How does a small helical protein hold on to a surface where greasy and polar side chains sit side by side? That was the problem posed by this site on a DUF7793 domain-containing protein from Flavobacteriaceae. Aromatic rings, a proline and an isoleucine lay among serines, threonines and glutamines, so covering the nonpolar groups risked taking water away from the polar ones.

The target sequence was: MIKRAQNNFAEVWIENDILYFVYAPLENLSLKIAKNLLKLRLSIQNNKGYPILCDLREVIQADKEAMDYLAKEGSVQATAVALLVQYPHTKSTAQFYLSTSIPKVDTEVFEDKLKALEFLSNYPVKN

The starting binder, 74 residues long, was: NKKEEGIVAKAMKGPSQMMLEYLEEKFPGHKKEVDAFKKEREEILKKYAGDAKKMGEALEKLFLKMLEWLKANQ

Predicted complex (target, then binder):
Amino acid sequence: MIKRAQNNFAEVWIENDILYFVYAPLENLSLKIAKNLLKLRLSIQNNKGYPILCDLREVIQADKEAMDYLAKEGSVQATAVALLVQYPHTKSTAQFYLSTSIPKVDTEVFEDKLKALEFLSNYPVKN
Amino acid sequence: NKKEEGIVAKAMKGPSQMMLEYLEEKFPGHKKEVDAFKKEREEILKKYAGDAKKMGEALEKLFLKMLEWLKANQ
């Protein structure tokens, strides 16, 4: 059974032991939105850690404090994160995030969804 | 899609500016180097004001240069 939730900022669901986190089109990812979305993600995880495919291709920009929050508090119940990017600005934002916020879990940037899923396959669900 | 590419190219203004602000805050002892990056960004914005695709490509190259500098100096 697929667990799923959404709001105006993202849709999250679990399928085949991977948590999919897909941002809606966002002009700016603020700290307030990041906190809201952490609550959304945790609401479907049933206190289990999941590898996360985080699709930020529709995010135009993000505040630094939101990035720092996601790297620390936002890593709760994540076993690894694959950041899915497409355009130069999303790729650059993800690279900036990795270099400056230093996420607490193994995190890599991908343009290819299948390669992202292959990376995540090394990180099983943690009960 | 050339219109979508133009919109995306203008969006590179965000990451390049964010990196400059970070470098300025975290590396006050490297003001000359950071100011050189700022000047390079200003020149890119002027030179390619009429060509969003080339502007975006140049800003991406500048971003990568700043990222490499950050990795070497952090």

Every structure and every effect on binding here came from a structure prediction model, so they are presumably sensible guesses, but none was measured.

The binder began with two helices against the target. On helix 1, Glu4 hydrogen-bonded to the target's Tyr87, while Val8, Ala11, Met12 and Pro15 gathered around target His89, and Met18, Met19 and Tyr22 around target Phe96. On helix 3, Glu60 met target Pro88, Phe63 covered target Ser92 and Phe96, and Leu67 leaned on target Gln95. Each round made two substitutions in the current lead, the best binder so far.

The first round changed leucine 67 to methionine and leucine 70 to isoleucine. By the model, this design was far less likely to bind. Leu67 had rested on target Gln95, and Leu70 had grazed target Ser99 and Thr100. The variant could not be placed with confidence, so no new contacts explained why such mild substitutions cost so much.

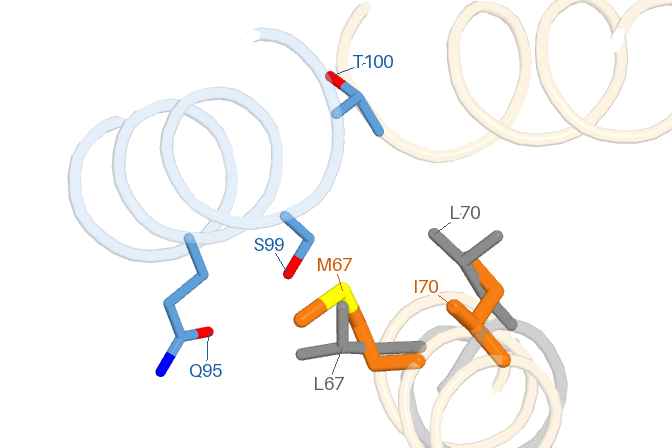
Leucine 67 to methionine and leucine 70 to isoleucine, with old side chains in gray, new ones in orange, and target Gln95, Ser99 and Thr100 in blue. Only one of the repeated predictions is pictured each time, with dashes for its possible hydrogen bonds; the text goes by what most predictions agree on, which may be fewer bonds.

Round two took leucine 64 to asparagine and lysine 71 to histidine, and the model judged binding more likely. Position 64 only brushed target Gln95, before and after. Lys71 had hardly reached target Ser99, whereas His71 hydrogen-bonded to it. A ring nitrogen suits a serine hydroxyl and may explain the gain, though neither substitution was tested alone. This became the current lead.

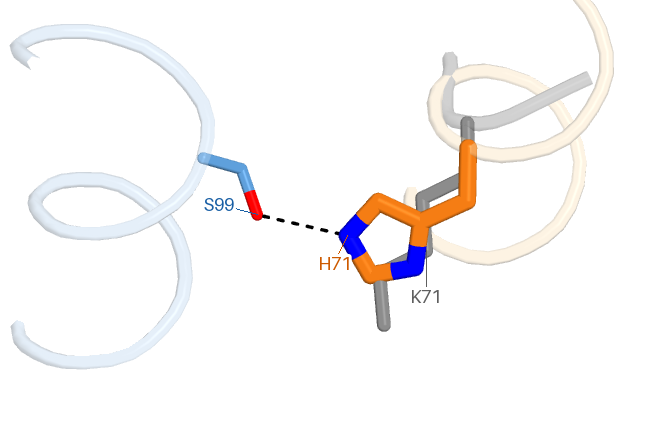
Lysine 71 to histidine, beside target Ser99.

Next came glutamate 60 to glutamine and leucine 67 to glycine, which made predicted binding far less likely. Gln60 still lay against target Pro88, but Gly67 lost the contact with target Gln95. Glycine offers no side chain and tends to loosen helices, either of which could have hurt.

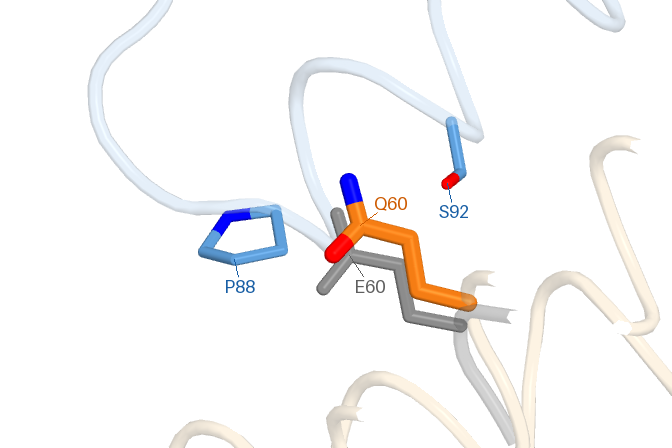
Glutamate 60 to glutamine, near target Pro88 and Ser92.

Round four changed methionine 18 to leucine and glutamate 60 to valine. The design was about as likely to bind, by the model, and the current lead stayed. Leu18 kept target Phe96 while giving up target Met67, and valine took over the packing against target Pro88. Apparently neither methionine's reach nor glutamate's charge was essential here.

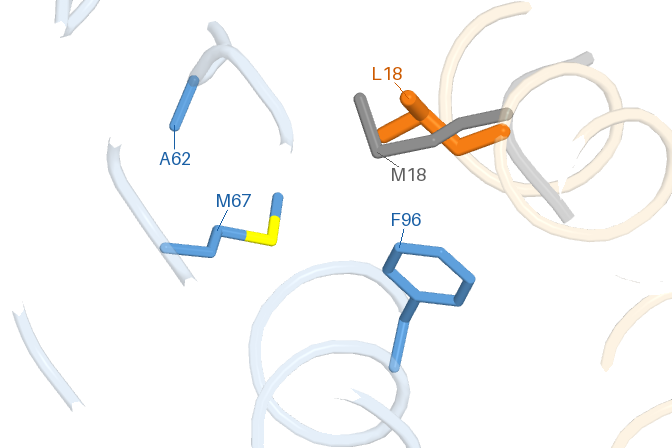
Methionine 18 to leucine, with target Ala62, Met67 and Phe96.

With glutamate 60 to aspartate and phenylalanine 63 to tyrosine, the model found binding much less likely. The original residues had covered target Pro88, Ser92 and Phe96, and the variant had no reliable placement. A shorter acid or an extra hydroxyl might have disturbed that packing, but there were no contacts to check.

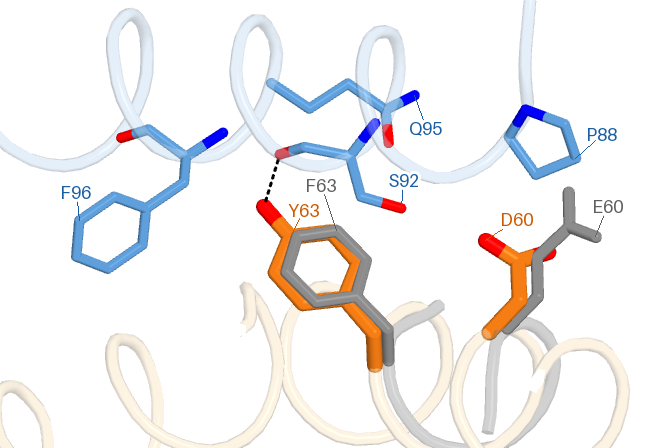
Phenylalanine 63 to tyrosine and glutamate 60 to aspartate, with target Pro88, Ser92, Gln95 and Phe96.

Round six paired glutamate 4 to tryptophan with glutamate 60 to leucine, and the computed likelihood of binding fell sharply. Trp4 still touched target Tyr87 but lacked the hydrogen bond, while Leu60 reached target His89 as well as Pro88. Elsewhere, helix 1 picked up target Ile60, Glu27 and Lys64, but its Met12 left target Pro88 and Ser92, and its Pro15 left target His89. New contacts, then, need not mean a better fit.

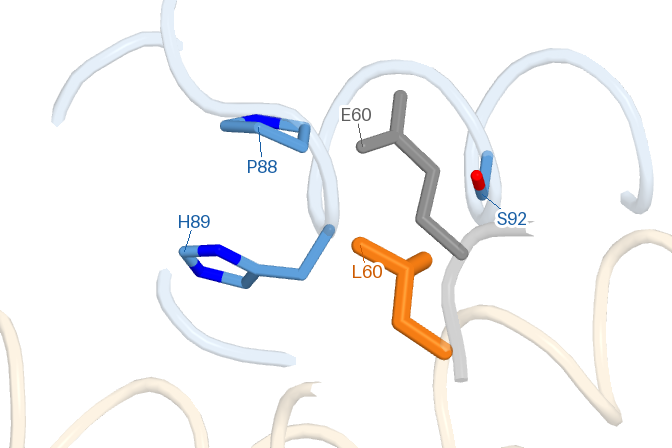
Glutamate 60 to leucine, near target Pro88, His89 and Ser92.

Then came methionine 19 to tryptophan and leucine 70 to tyrosine. This pair was far less likely to bind, according to the model. Met19 had sat against target Phe96, with Leu70 at the fringe of target Ser99 and Thr100. The larger rings may have lacked room, although no trustworthy complex emerged to show it.

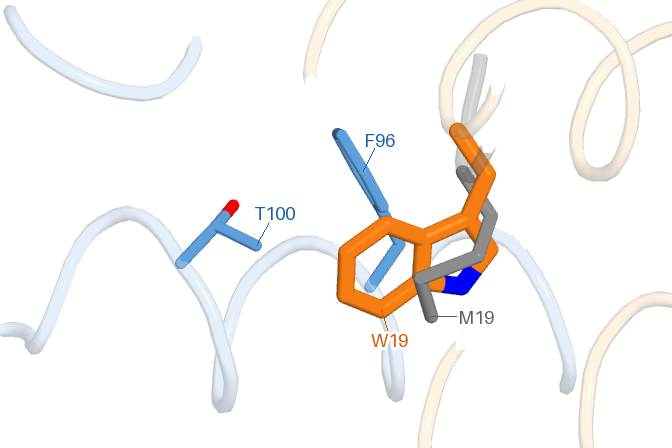
Methionine 19 to tryptophan, beside target Phe96 and Thr100.

In round eight, methionine 18 to tyrosine and phenylalanine 63 to methionine left the design much less likely to bind in the model. Both new residues touched target Phe96, but position 18 lost target Met67 and position 63 lost target Ser92. Other contacts shifted, with the binder's Glu60 bonding to that serine as its Met12 let go. Ring and flexible chain seemed unable simply to trade places.

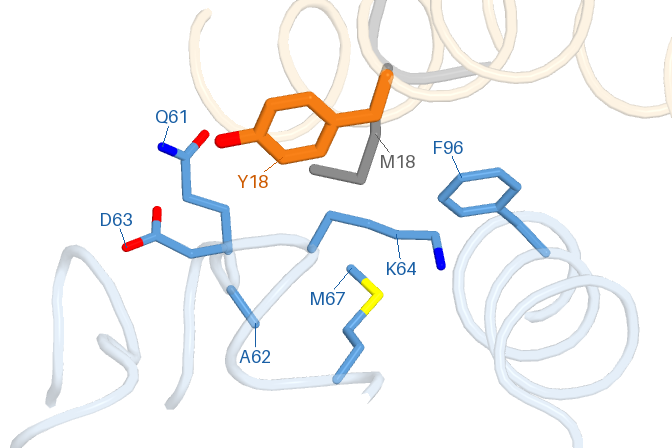
Methionine 18 to tyrosine, with target residues including Lys64, Met67 and Phe96.

Round nine changed proline 15 to leucine and methionine 18 to leucine. By the model, the result was more likely to bind. Pro15 had touched target His89 and Ser92, whereas Leu15 spanned target Ser92, Thr93 and Phe96. Leu18 again kept only target Phe96. The binder's Met12 lost target Pro88, but its Ile7 gained target Ile60, and its Lys10 formed a salt bridge with target Glu27 and a backbone hydrogen bond with target Gln61.

Leucine reaches farther than proline and restores a backbone NH to the helix. Since Leu18 had earlier been part of a neutral pair, Leu15 seemed the likelier cause, though it was not isolated. Both joined Asn64 and His71 in the current lead.

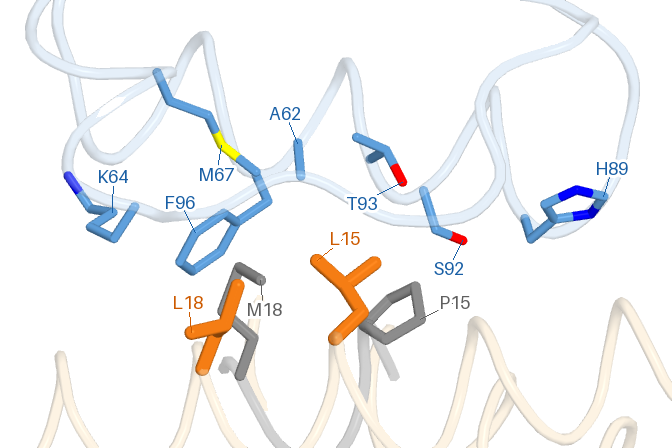
Proline 15 to leucine and methionine 18 to leucine, with target residues including Met67, His89, Ser92, Thr93 and Phe96.

Round ten tried alanine 11 to aspartate with phenylalanine 63 to tyrosine, and predicted binding became far less likely. Asp11 kept target His89 but lost target Ile60. Tyr63 retained its packing and added hydrogen bonds to the backbone of target Ser92 and Phe96, yet the binder's Met12 lost its contacts and its Lys10 lost the bond to target Gln61. Those new bonds perhaps could not repay the cost of burying polar groups.

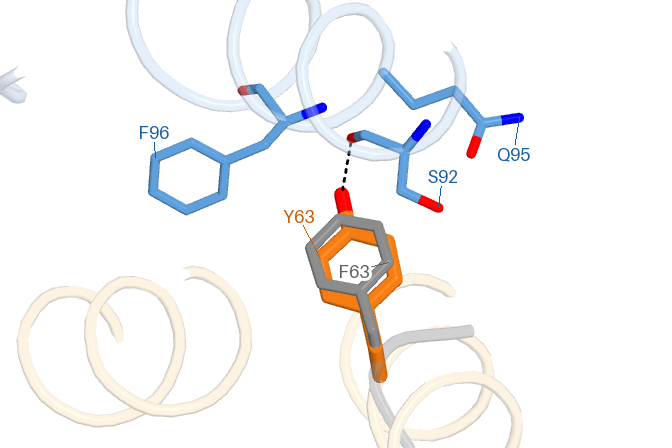
Phenylalanine 63 to tyrosine, with target Ser92, Gln95 and Phe96.

Leucine 15 to phenylalanine and glutamate 60 to glutamine followed, giving a design the model considered much less likely to bind. Phe15 held target Thr93 and Phe96 but exchanged Ser92 for Gln61. Glu60, which in the current lead bonded to target Tyr87 and touched target Pro88, gave way to a glutamine bonded to target Ser92. The binder's Tyr22 also came off target Phe96, possibly because the bulkier ring nudged helix 1.

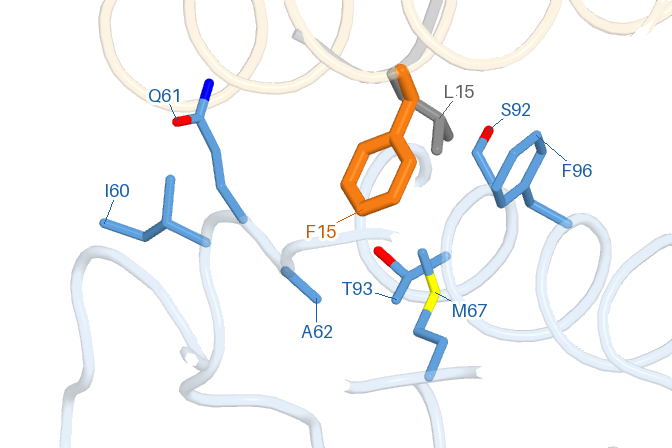
Leucine 15 to phenylalanine, with target residues including Gln61, Ser92, Thr93 and Phe96.

Round twelve took phenylalanine 63 to serine and leucine 70 to asparagine. Binding was less likely, by the model. Ser63 made no lasting contact where the ring had covered target Ser92 and Phe96, and position 70 stayed marginal. The binder's Leu67 now reached target Phe96, perhaps partly filling the gap, but the hydrogen bonds to target Gln61 and Ser99 disappeared.

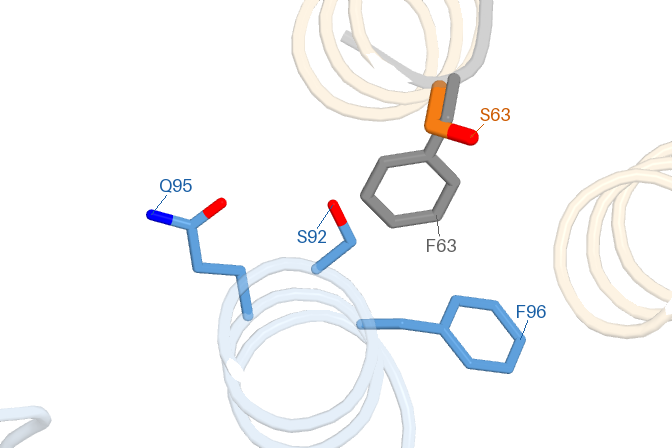
Phenylalanine 63 to serine, facing target Ser92, Gln95 and Phe96.

After leucine 15 to arginine and phenylalanine 63 to threonine, the modelled chance of binding dropped steeply. Arg15 kept leucine's partners and added a hydrogen bond to target Thr93, while Thr63 lost target Phe96 and only skimmed target Ser92. A partly buried charge, the missing ring, or both could have been responsible.

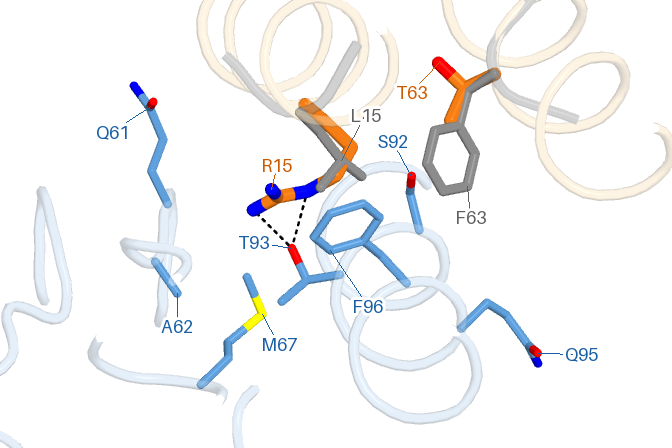
Leucine 15 to arginine and phenylalanine 63 to threonine, with target residues including Ser92, Thr93 and Phe96.

Round fourteen changed alanine 11 to leucine and methionine 12 to glutamate, and the model rated the design far less likely to bind. Despite its size, Leu11 lost target Ile60, keeping only target His89. Glu12 replaced methionine's packing against target His89 and Ser92 with a hydrogen bond to the serine. Position 11 may have been cramped, and the acid costly to strip of water.

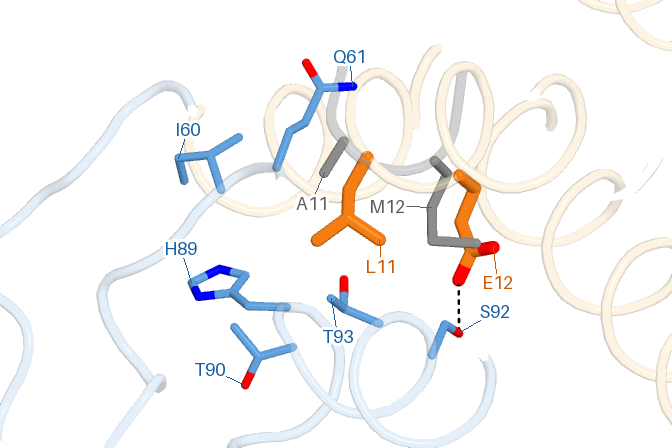
Alanine 11 to leucine and methionine 12 to glutamate, with target residues including Ile60, His89 and Ser92.

Glycine 14 to asparagine and glutamate 21 to lysine left the predicted likelihood of binding essentially unchanged. Asn14 settled against target Gln61, which glycine had scarcely reached, but the binder's Lys10 lost its backbone bond there, perhaps an even trade. Position 21 made no steady contact with either charge. Neither substitution was kept.

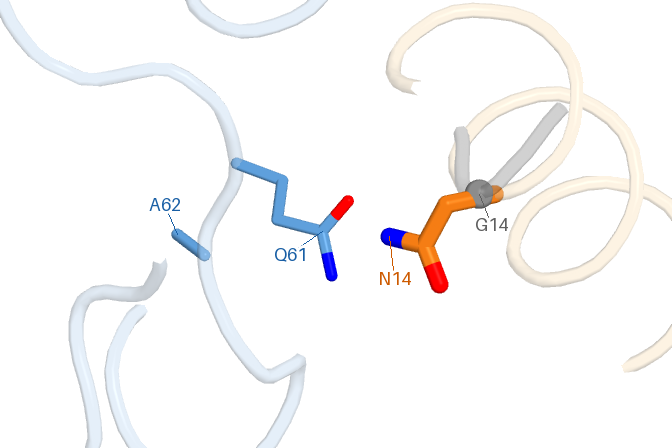
Glycine 14 to asparagine, beside target Gln61 and Ala62.

Round sixteen brought valine 8 to leucine and lysine 10 to glutamine. By the model, this was about as likely to bind as the current lead, which stayed. Val8 had rested on target Pro88, while Leu8 only grazed it and target His89. Gln10 gave up the salt bridge but hydrogen-bonded to target Glu27 and Gln61 and touched target Ile60, suggesting that a neutral polar group could serve here.

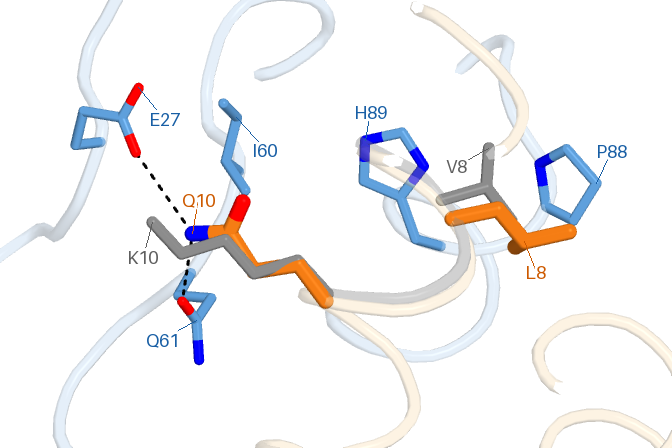
Lysine 10 to glutamine and valine 8 to leucine, with target Glu27, Ile60, Gln61, Pro88 and His89.

Next, leucine 15 to alanine and leucine 18 to phenylalanine made binding far less likely in the prediction. Ala15 no longer held target Ser92, Thr93 or Phe96, and Phe18 touched only Phe96 on the target, as leucine had. The backbone bond to target Gln61 also went. Extra bulk a turn away apparently could not replace the lost packing.

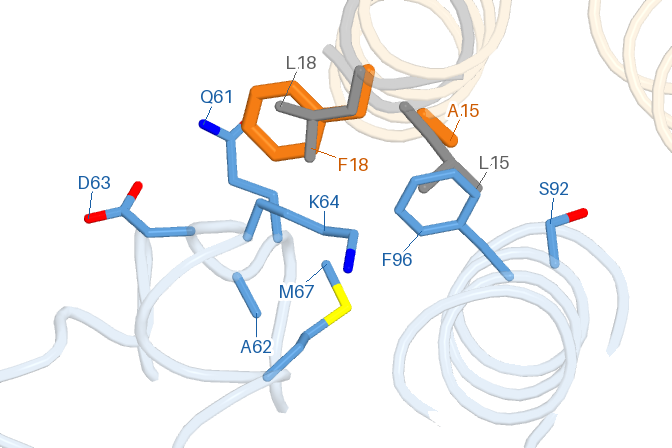
Leucine 18 to phenylalanine and leucine 15 to alanine, with target residues including Met67, Ser92 and Phe96.

Round eighteen combined leucine 15 to alanine with leucine 67 to phenylalanine. The model found this less likely to bind than the current lead. Ala15 just brushed target Thr93, and Phe67 lay on target Gln95 like the leucine before it. Alanine is an excellent helix former, so this hinted that Leu15 contributed through its reach as well.

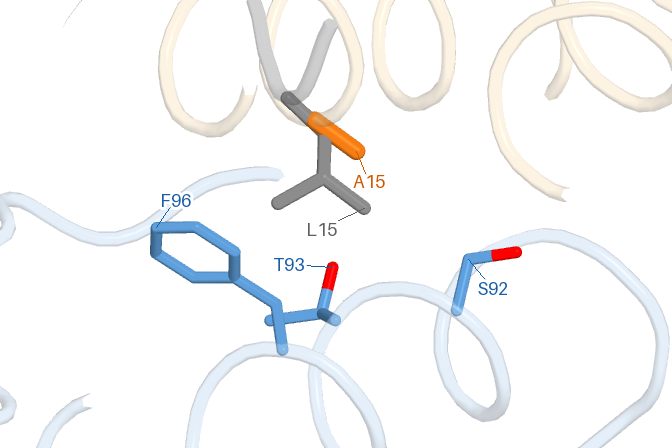
Leucine 15 to alanine, facing target Ser92, Thr93 and Phe96.

Round nineteen changed isoleucine 7 to phenylalanine and alanine 11 to glutamate, and binding was much less likely, by the model. Phe7 kept target Ile60 and added target His89. Glu11 left Ile60 and hydrogen-bonded to the target's Thr93 and Thr90 backbone. Meanwhile the binder's Met12 lost target His89, and its Lys10 lost the bond to target Gln61. The larger side chains may have displaced their neighbours.

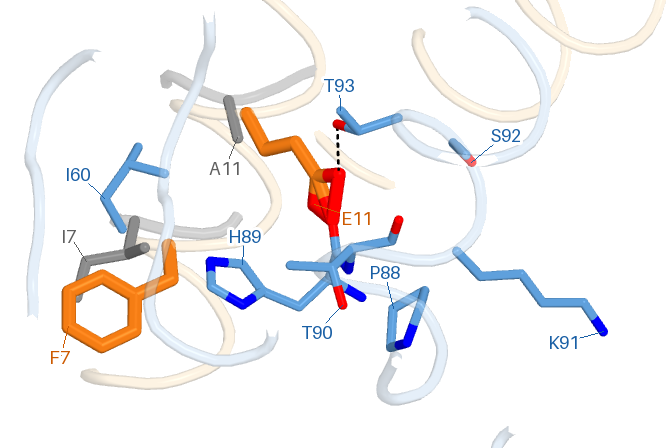
Alanine 11 to glutamate and isoleucine 7 to phenylalanine, with target residues including Ile60, His89, Thr90 and Thr93.

The best design was therefore the one from round nine, carrying proline 15 to leucine, methionine 18 to leucine, leucine 64 to asparagine and lysine 71 to histidine. By the model, it was far more likely to bind than the start, with a confidently predicted interface.

Its sequence was: NKKEEGIVAKAMKGLSQLMLEYLEEKFPGHKKEVDAFKKEREEILKKYAGDAKKMGEALEKLFNKMLEWLHANQ

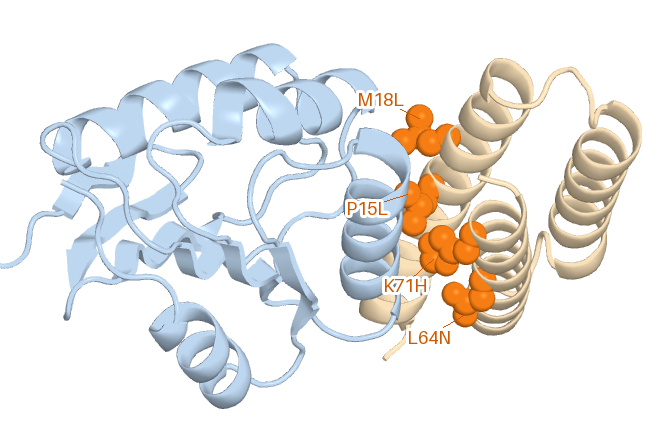
The whole final complex, with the target in pale blue, the binder in pale orange, and side chains that differ from the start as orange spheres.

So what did this target want? The predictions favored a largely nonpolar cover over its Phe96 and Ser92, supplied by the binder's Met12, Leu15, Leu18, Met19, Tyr22 and Phe63, with Leu67 on target Gln95. They preferred a medium aliphatic chain at binder position 15, a plain aromatic ring at 63, and a small residue at 11, against target Ile60 and His89. Around that core they favored polar partners, with histidine at 71 for target Ser99 and lysine or glutamine at 10 for target Glu27 and Gln61.

Because substitutions came in pairs, the cautions remained inferences. The predictions favored avoiding bulk or charge at binder position 11, aromatic rings at 15 and 18, alanine or arginine at 15, glycine at 67, and every replacement tried for Phe63. Within the core, they favored keeping close nonpolar packing over adding hydrogen bonds.